# Mutating a nanobody against an AsnC/Lrp ligand binding domain

The target was Transcription regulator AsnC/Lrp ligand binding domain-containing protein.

Target sequence: MVKSCILVNCKLLKTKKVVDLAKKQPGVKQVFPVHGRWDIAISTDDLDLKSIAEIGMTIYKAEGVEIVETLVGYPEG

Starting nanobody, numbered sequentially rather than by an antibody scheme: QVQLVESGGALVQPGGSLRLSCAASGFAVRNNALRWYRQAPGKEREWVAYIFDGGDNISYEDSVKGRFTISRDDARNTVYLQMNSLKPEDTAVYYCAKLLATIYRMRVDSWGQGTQVTVSS

Backbone model:
């Protein structure tokens, strides 16, 4: 099980809907609309890779979503 | 090399129908996710229809739901967009796109060159 951060680019008019969708996904901890090269940042609980991938895919299927990038955590060493 | 070639764009009257084709080479459409995008004059390019590699994962932008249908023919390695009840607002260059969809990254991988659809009286 690993932590993750999921970064999303989407159309500005769709940001609220994508935030609301992301908050409903099992294992999502926090969802932040952000300014910068990304539009939304998502943190997850410790999950297996399959569960993390399912969150990313569900978000990518949403209207207005253009890019999803998932950063998978590794143990501190 | 990956190539996507769109065809079927034309001038049509409002209420008309048109079928766009996207012939793919360098990869199998059945194993990949694809989107149709459109770019109207003066607007950003935006996706309108999407078919995922499982075949049953199809999604549409709200303004085209019930009017547009995405499909694919695995034997011909081609993706289609059937467009019915066309409106002037549908006037755009339509692009086919191959998606990269991994657990780490999801985005457009390759674009076609586009086919022009014009809906006008």
């Amino acid at each position: 099980m690993v932590k993750s951060c999921i970064l999303v680019n989407c159309k500005l008019l769709k940001t609220k809907k994508v935030v609301d969708l992301a908050k409903k996904q099992p294992g999502v901890k926090q969802v932040f609309p952000v300014h910068g090269r990304w539009d939304i940042a998502i943190s997850t609980d410790d999950l297996d890779l399959k569960s993390i991938a399912e969150i990313g895919m569900t978000i990518y299927k949403a209207e207005g979503v253009e890019i999803v990038e998932t950063l998978v955590g590794y143990p501190e060493g | 090399q990956v190539q996507l070639v769109e065809s079927g764009g034309a001038l049509v009257q409002p209420g008309g129908s048109l079928r766009l084709s996207c012939a793919a080479s360098g990869f199998a459409v059945r194993n990949n996710a694809l989107r149709w995008y459109r770019q109207a004059p003066g607007k950003e390019r935006e996706w309108v229809a999407y078919i995922f590699d499982g075949g049953d994962n199809i999604s549409y932008e709200d303004s085209v739901k019930g009017r547009f249908t995405i499909s694919r023919d695995d034997a011909r390695n081609t993706v289609y967009l059937q467009m019915n009840s066309l409106k002037p607002e549908d006037t755009a260059v339509y692009y086919c796109a191959k998606l990269l969809a991994t657990i780490y990254r999801m985005r457009v991988d390759s674009w076609g060159q586009g086919t022009q659809v014009t809906v006008s009286s």

All structures and binding outcomes here are predictions from computed models, not measurements.

## Round 1: I103Q

Ile103, in the binder's CDR3 loop, rested against Ala53 on a target helix. Changing it to glutamine was predicted to impair binding severely. Gln103 still reached Ala53, so the likely cost was placing a polar amide against a nonpolar surface. The starting design remained the current lead.

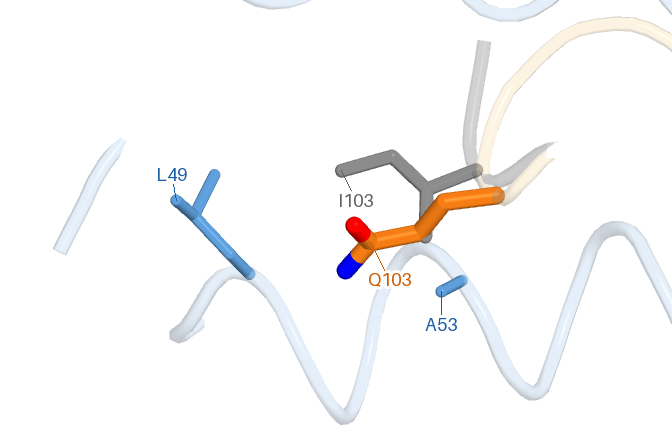
I103Q near target Leu49 and Ala53, with the old side chain gray, the new one orange and target residues blue. Only one of the repeated predictions is pictured each time, with dashes for its possible hydrogen bonds; only those that persist from model to model count as bonds in the text.

## Round 2: S59P and L99I

In the binder, CDR2 Ser59 only grazed target Lys61, while CDR3 Leu99 leaned on target Tyr60. With proline and isoleucine in their respective places, predicted affinity increased, and this variant became the current lead.

Pro59 made fuller contact with Lys61 and Ile99 stayed against Tyr60, although binder Asn57 lost its hydrogen bond to Lys61. The proline ring may suit the lysine's hydrocarbon stem, but neither mutation was tested alone.

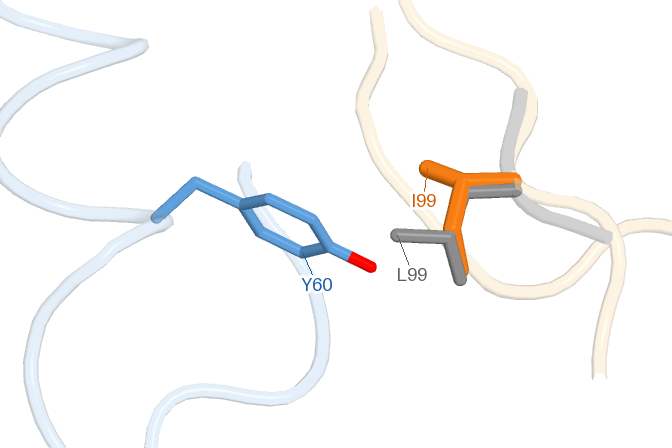
L99I beside target Tyr60.

## Round 3: Y50F, I99L and I103V

Binder Tyr50, in CDR2, lay against target Tyr60 and Lys61. Binder Ile99 also touched Tyr60, and binder Ile103 met target Leu49 and Ala53. The triple mutant was predicted to bind more tightly and was carried forward.

Phe50 and the restored Leu99 kept the same partners. Val103 gave up Leu49 but formed a backbone hydrogen bond to target Thr70, and binder Trp47 gained contact with Lys61. Removing the hydroxyl at position 50 may have let the aromatic side chains settle more snugly, though this round could not apportion credit.

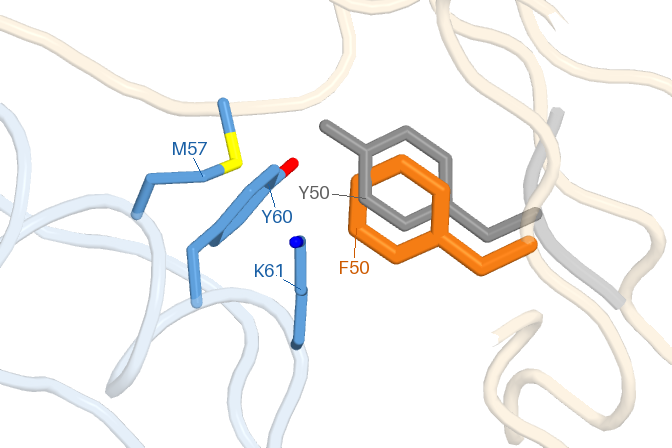
Y50F among target Met57, Tyr60 and Lys61.

## Round 4: A101V

Ala101 in the binder's CDR3 only brushed target Met57. Computed binding went up with valine there, making this design the current lead. Val101 lightly touched target Met57 and Tyr60, while binder Val103 lost its backbone hydrogen bond to target Thr70. The contacts do not readily explain the gain, although a branched side chain might help shape the loop.

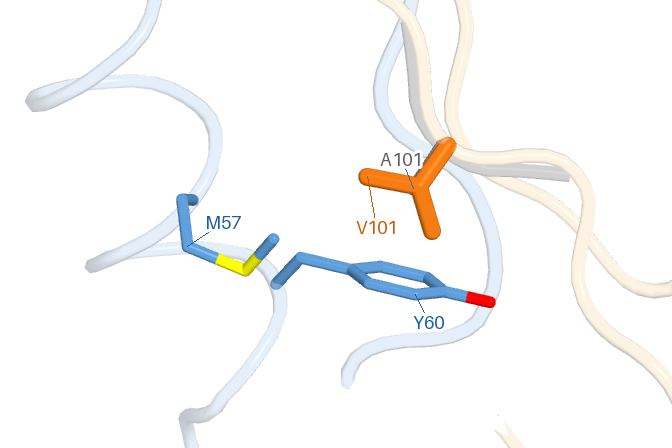
A101V near target Met57 and Tyr60.

## Round 5: F52Y and V103I

The binder's CDR2 Phe52 touched target Met57, and its Val103 touched target Ala53. Mutating both left predicted affinity essentially unchanged, so the current lead was kept. Tyr52 traded Met57 for contact and a hydrogen bond with target Lys61, while Ile103 stayed on Ala53. Both conservative changes may have been tolerated, or their effects may have cancelled.

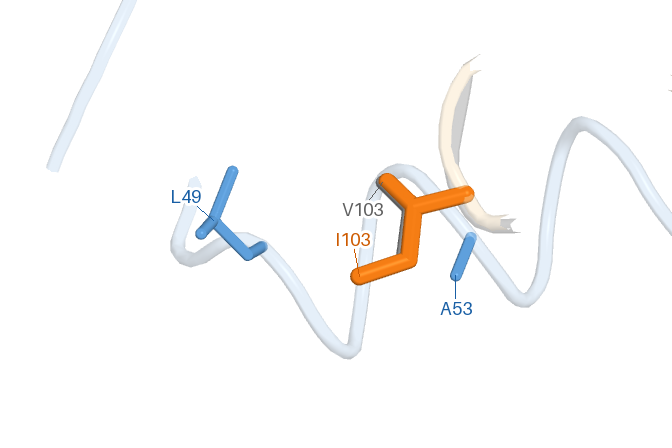
V103I beside target Leu49 and Ala53.

## Round 6: R35L, D56Y and V108Y

Arg35 in the binder's CDR1 formed a salt bridge with target Glu66, lay against target Tyr60, and hydrogen-bonded to the target backbone at Tyr60 and Val65. Binder Asp56 had no steady partner, and binder Val108 only skimmed Tyr60. Together, the three mutations were predicted to diminish binding greatly and were dropped.

The variant could not be placed reliably on the target. Leucine can make none of arginine's polar side-chain contacts, which is a plausible cause, but the tyrosines may also have contributed.

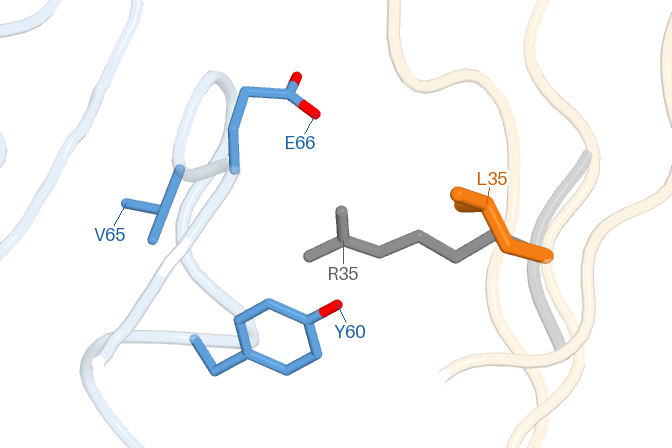
R35L laid onto the earlier design's pose, with target Tyr60, Val65 and Glu66.

## Round 7: R35F

This time binder Arg35 alone, with its links to target Tyr60, Val65 and Glu66, was replaced. Computed binding went down steeply, and no dependable bound arrangement emerged. A large aromatic ring apparently could not stand in for a positive charge and its hydrogen bond donors, so arginine stayed.

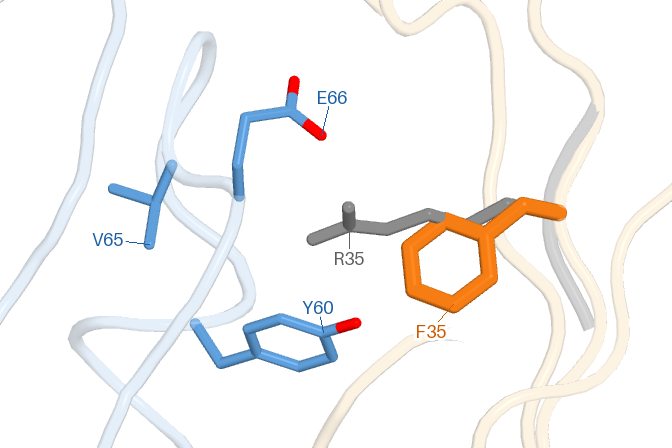
R35F superimposed on the earlier design's pose, near target Tyr60, Val65 and Glu66.

## Round 8: F50R, V103I and Y104N

Binder Phe50 covered target Tyr60 and Lys61, and binder Val103 met target Ala53. In CDR3, Tyr104 touched target Val72 and shared a backbone hydrogen bond with target Thr70. The variant was predicted to bind far more weakly and was set aside.

Arg50 hydrogen-bonded to the backbone of Tyr60, Ile103 added target Leu49, and Asn104 left Val72. Binder Trp47 lost its hold on target Lys61, Ala62 and Val65. Arginine beside a lysine may have unsettled this patch, though its share of the loss is unknown.

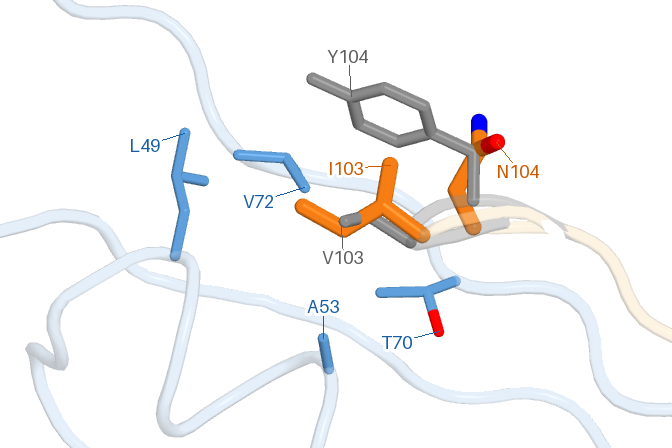
Y104N and V103I with target Leu49, Ala53, Thr70 and Val72.

## Round 9: L99I and M106S

Binder Leu99 touched target Tyr60. Met106, also in CDR3, nestled among target Gly56, Met57, Tyr60 and Val68, pairing its backbone with that of Val68. Predicted affinity decreased sharply for the double mutant, and the current lead stood.

Ser106 preserved the backbone bond, but its side chain reached only Tyr60, as did Ile99. Since isoleucine at 99 had appeared in an earlier lead, the space left by the small serine is the likelier cause.

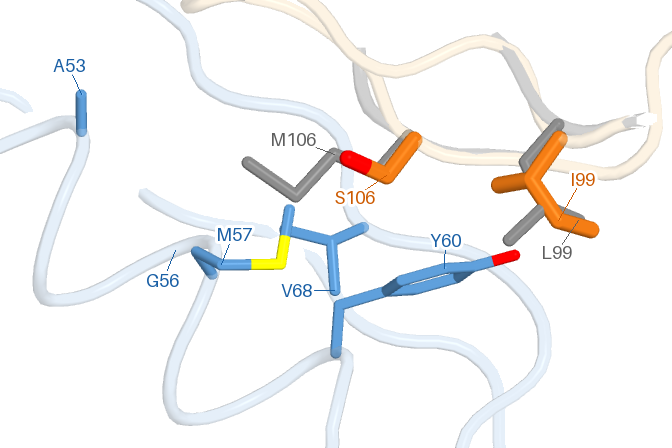
M106S and L99I among target Ala53, Gly56, Met57, Tyr60 and Val68.

## Round 10: M106V

Valine replaced binder Met106, which spanned the target's helix and the strand bearing Val68. The mutation was predicted to impair binding heavily and was not kept. No trustworthy model of the complex resulted. Valine is hydrophobic, but it is short and branches near the backbone, so it probably lacked the necessary reach.

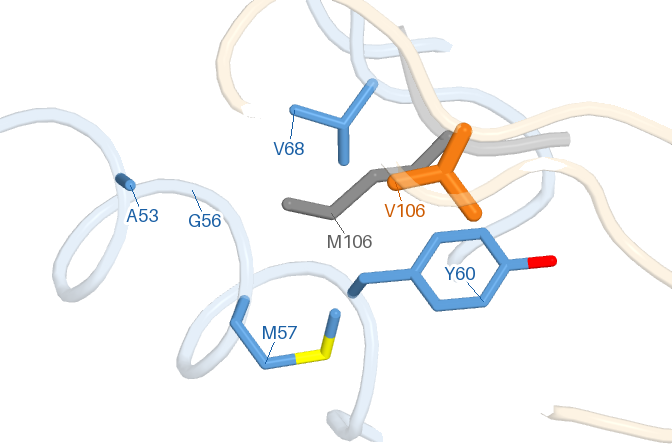
M106V with target Ala53, Gly56, Met57, Tyr60 and Val68.

## Round 11: L99E

Binder Leu99, a nonpolar neighbor of target Tyr60, became glutamate. Computed binding went down by a wide margin, and leucine was retained.

Glu99 still touched Tyr60 and even hydrogen-bonded to it. However, binder Arg35 lost its salt bridge to target Glu66 and its hydrogen bonds to the target backbone. The new carboxylate may have competed for that arginine, gaining a local bond at the expense of a network.

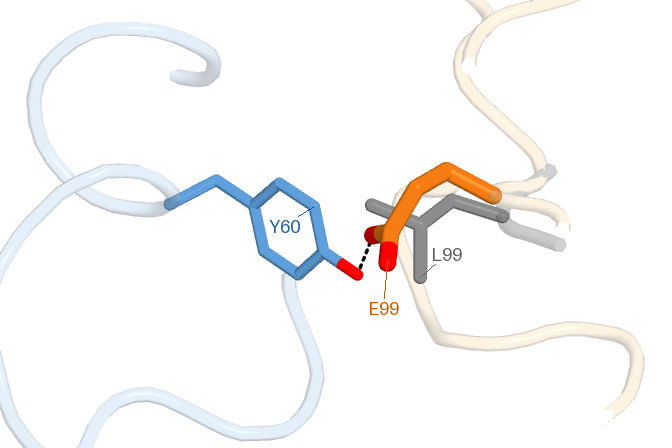
L99E next to target Tyr60.

## Round 12: Y104N

Binder Tyr104, which met target Val72 and the backbone of target Thr70, was now mutated alone. Predicted affinity decreased, leaving the current lead in place. Asn104 maintained the backbone hydrogen bond but rested on Thr70 instead of Val72, suggesting that the ring supplied useful nonpolar contact. The loss was milder than in round 8, implicating the other mutations there as well.

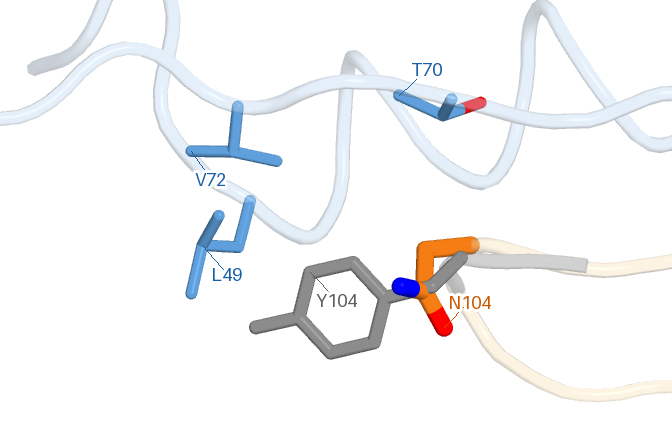
Y104N near target Leu49, Thr70 and Val72.

## Round 13: F50L

The ring of binder Phe50 lay across target Tyr60 and Lys61. With leucine instead, the nanobody was predicted to bind much more weakly, and the change was discarded. Leu50 touched only Lys61, and binder Arg35 and Tyr37 lost their polar links to target Glu66. Hydrophobicity alone seems insufficient here, perhaps because a flat ring helps position the neighboring contacts.

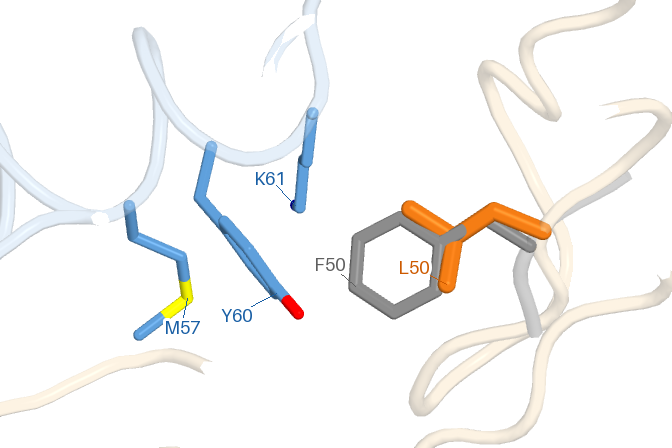
F50L beside target Met57, Tyr60 and Lys61.

## Round 14: F50H

Histidine was next to replace binder Phe50 against target Tyr60 and Lys61. It was predicted to diminish binding drastically and was not adopted. His50 made only glancing contact with either residue, while binder Trp47 lost contacts with target Lys61, Ala62 and Val65. This ring was probably too small and polar for the site.

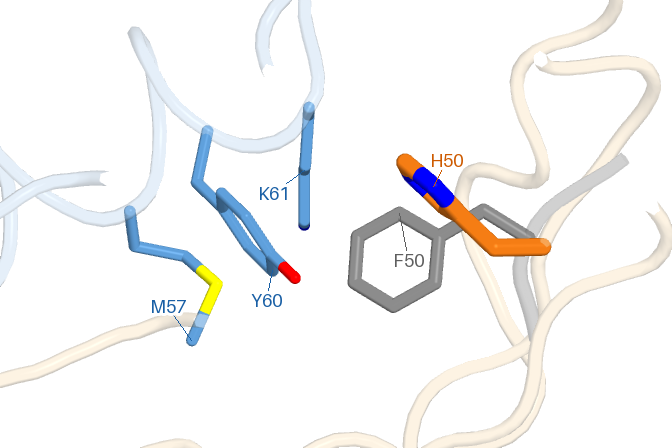
F50H with target Met57, Tyr60 and Lys61.

## Round 15: F50Y, L99H and Y104F

Binder Phe50 and Leu99 shared target Tyr60, with Phe50 also touching target Lys61, while binder Tyr104 engaged target Thr70 and Val72. Changing all three brought a large decrease in predicted affinity, so none was kept.

Phe104 reproduced the tyrosine's contacts, and His99 hydrogen-bonded to Tyr60, but Tyr50 retained only Lys61. Target Glu66 lost its bonds to binder Arg35 and Tyr37. Added polarity around Tyr60 is a reasonable, though unproven, explanation.

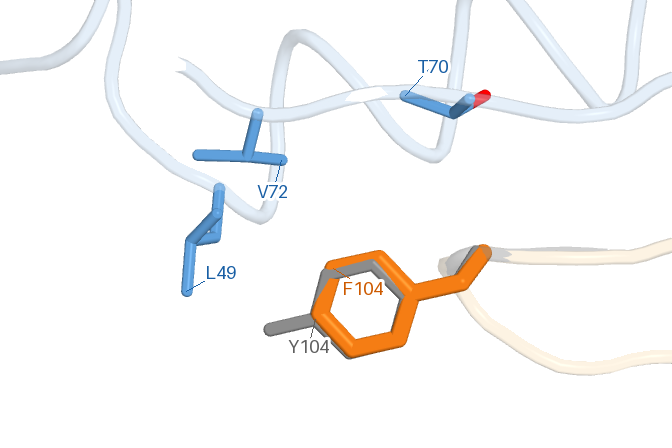
Y104F near target Leu49, Thr70 and Val72.

## Round 16: F50Y, V103P and Y104F

These mutations altered the binder's contacts with target Tyr60 and Lys61 (position 50), Ala53 (position 103), and Thr70 and Val72 (position 104). Computed binding went down, and the current lead held.

Phe104 spread across target Leu49, Ile52, Ala53, Thr70 and Val72, whereas Pro103 scarcely reached Ala53. Tyr50 kept both partners. Any benefit from the broader contact at 104 was apparently outweighed by the accompanying changes.

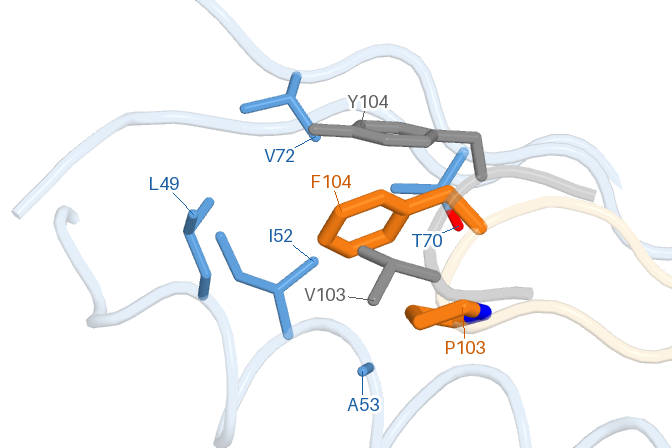
Y104F and V103P among target Leu49, Ile52, Ala53, Thr70 and Val72.

## Round 17: F50Y

This single mutation restored the hydroxyl to the binder ring facing target Tyr60 and Lys61. It was predicted to impair binding, so phenylalanine remained. Tyr50 touched both residues, but Lys61 exchanged contact with binder Trp47 for binder Phe52. The hydroxyl may disturb the fit around the lysine, which supports a contribution from Y50F in round 3.

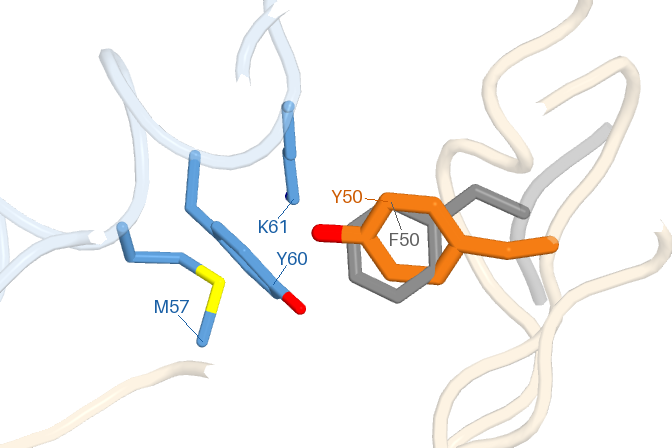
F50Y against target Met57, Tyr60 and Lys61.

## Round 18: F50R and Y104D

Charged residues replaced binder Phe50, which contacted target Tyr60 and Lys61, and binder Tyr104, which contacted target Thr70 and Val72. Predicted affinity decreased greatly, and the pair was rejected. The modelled complex was too uncertain for its contacts to be read, but both sites plausibly prefer an aromatic surface to a charge.

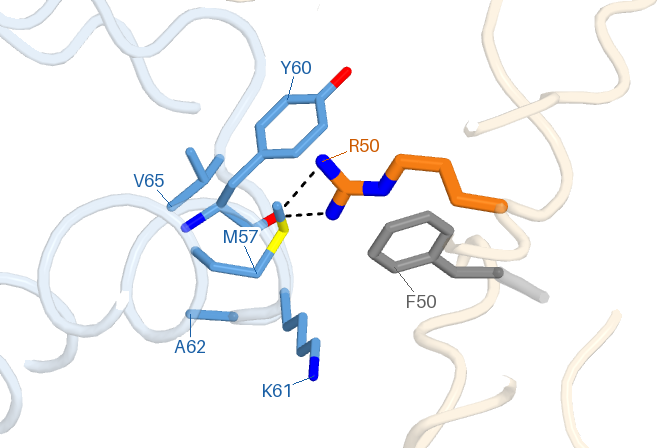
F50R with target Met57, Tyr60, Lys61, Ala62 and Val65.

## Round 19: M106L

Leucine, similar in size and hydrophobicity, replaced binder Met106 among target Gly56, Met57, Tyr60 and Val68. The mutant was predicted to bind far more weakly and was not retained.

Leu106 kept the backbone bond to Val68, but its side chain met only Tyr60, and binder Phe50 lost its target contacts. As with serine and valine, the likely deficit was the reach of methionine's flexible, unbranched chain.

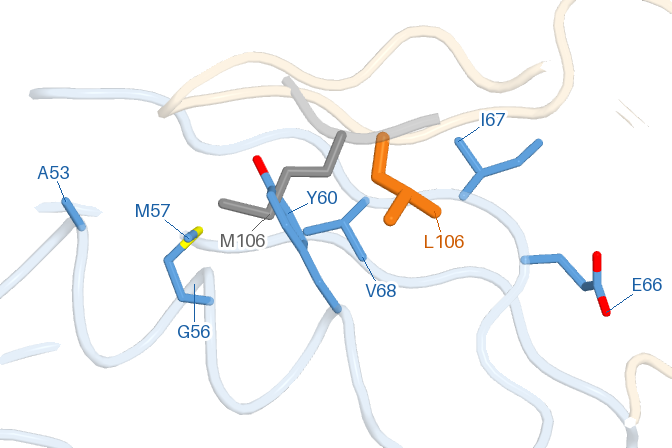
M106L among target Ala53, Gly56, Met57, Tyr60, Glu66, Ile67 and Val68.

## The resulting design: Y50F, S59P, A101V and I103V

The best design overall came from round 4 and was predicted to bind far more tightly than the starting nanobody.

Final sequence: QVQLVESGGALVQPGGSLRLSCAASGFAVRNNALRWYRQAPGKEREWVAFIFDGGDNIPYEDSVKGRFTISRDDARNTVYLQMNSLKPEDTAVYYCAKLLVTVYRMRVDSWGQGTQVTVSS

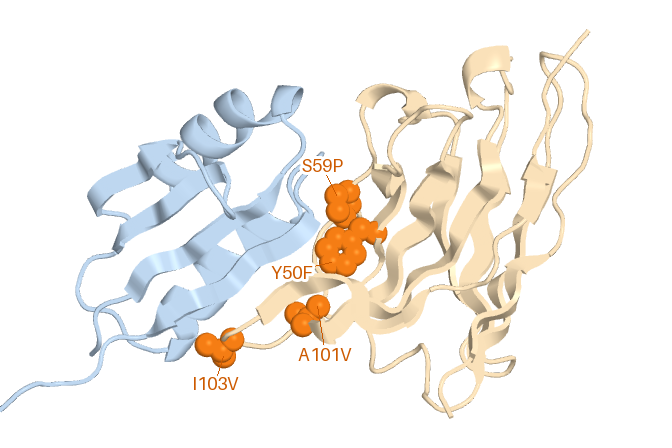
The final complex, with the target pale blue, the binder pale orange and side chains that differ from the start as orange spheres.

## What this target wants from a binder

The predictions favor nonpolar side chains around target Tyr60 and Lys61, next to a polar anchor. On the binder, that means phenylalanine at 50, supported by Trp47, and leucine or possibly isoleucine at 99. Binder Arg35 provides the anchor by engaging the target backbone and, together with binder Tyr37, target Glu66.

Along the target's strand, the models favor backbone pairing from binder positions 104 and 106, with an aromatic ring at 104 and methionine at 106. Valine or isoleucine at 103 suits target Ala53. Valine was favored over alanine at binder position 101, while Pro59 was part of a predicted gain but was never isolated.

The predictions argue against removing Arg35, shortening or branching Met106, replacing Phe50, or putting polar side chains at 99 and 103 or a small polar one at 104. New hydrogen bonds did not rescue computed binding when the established contacts around them were lost.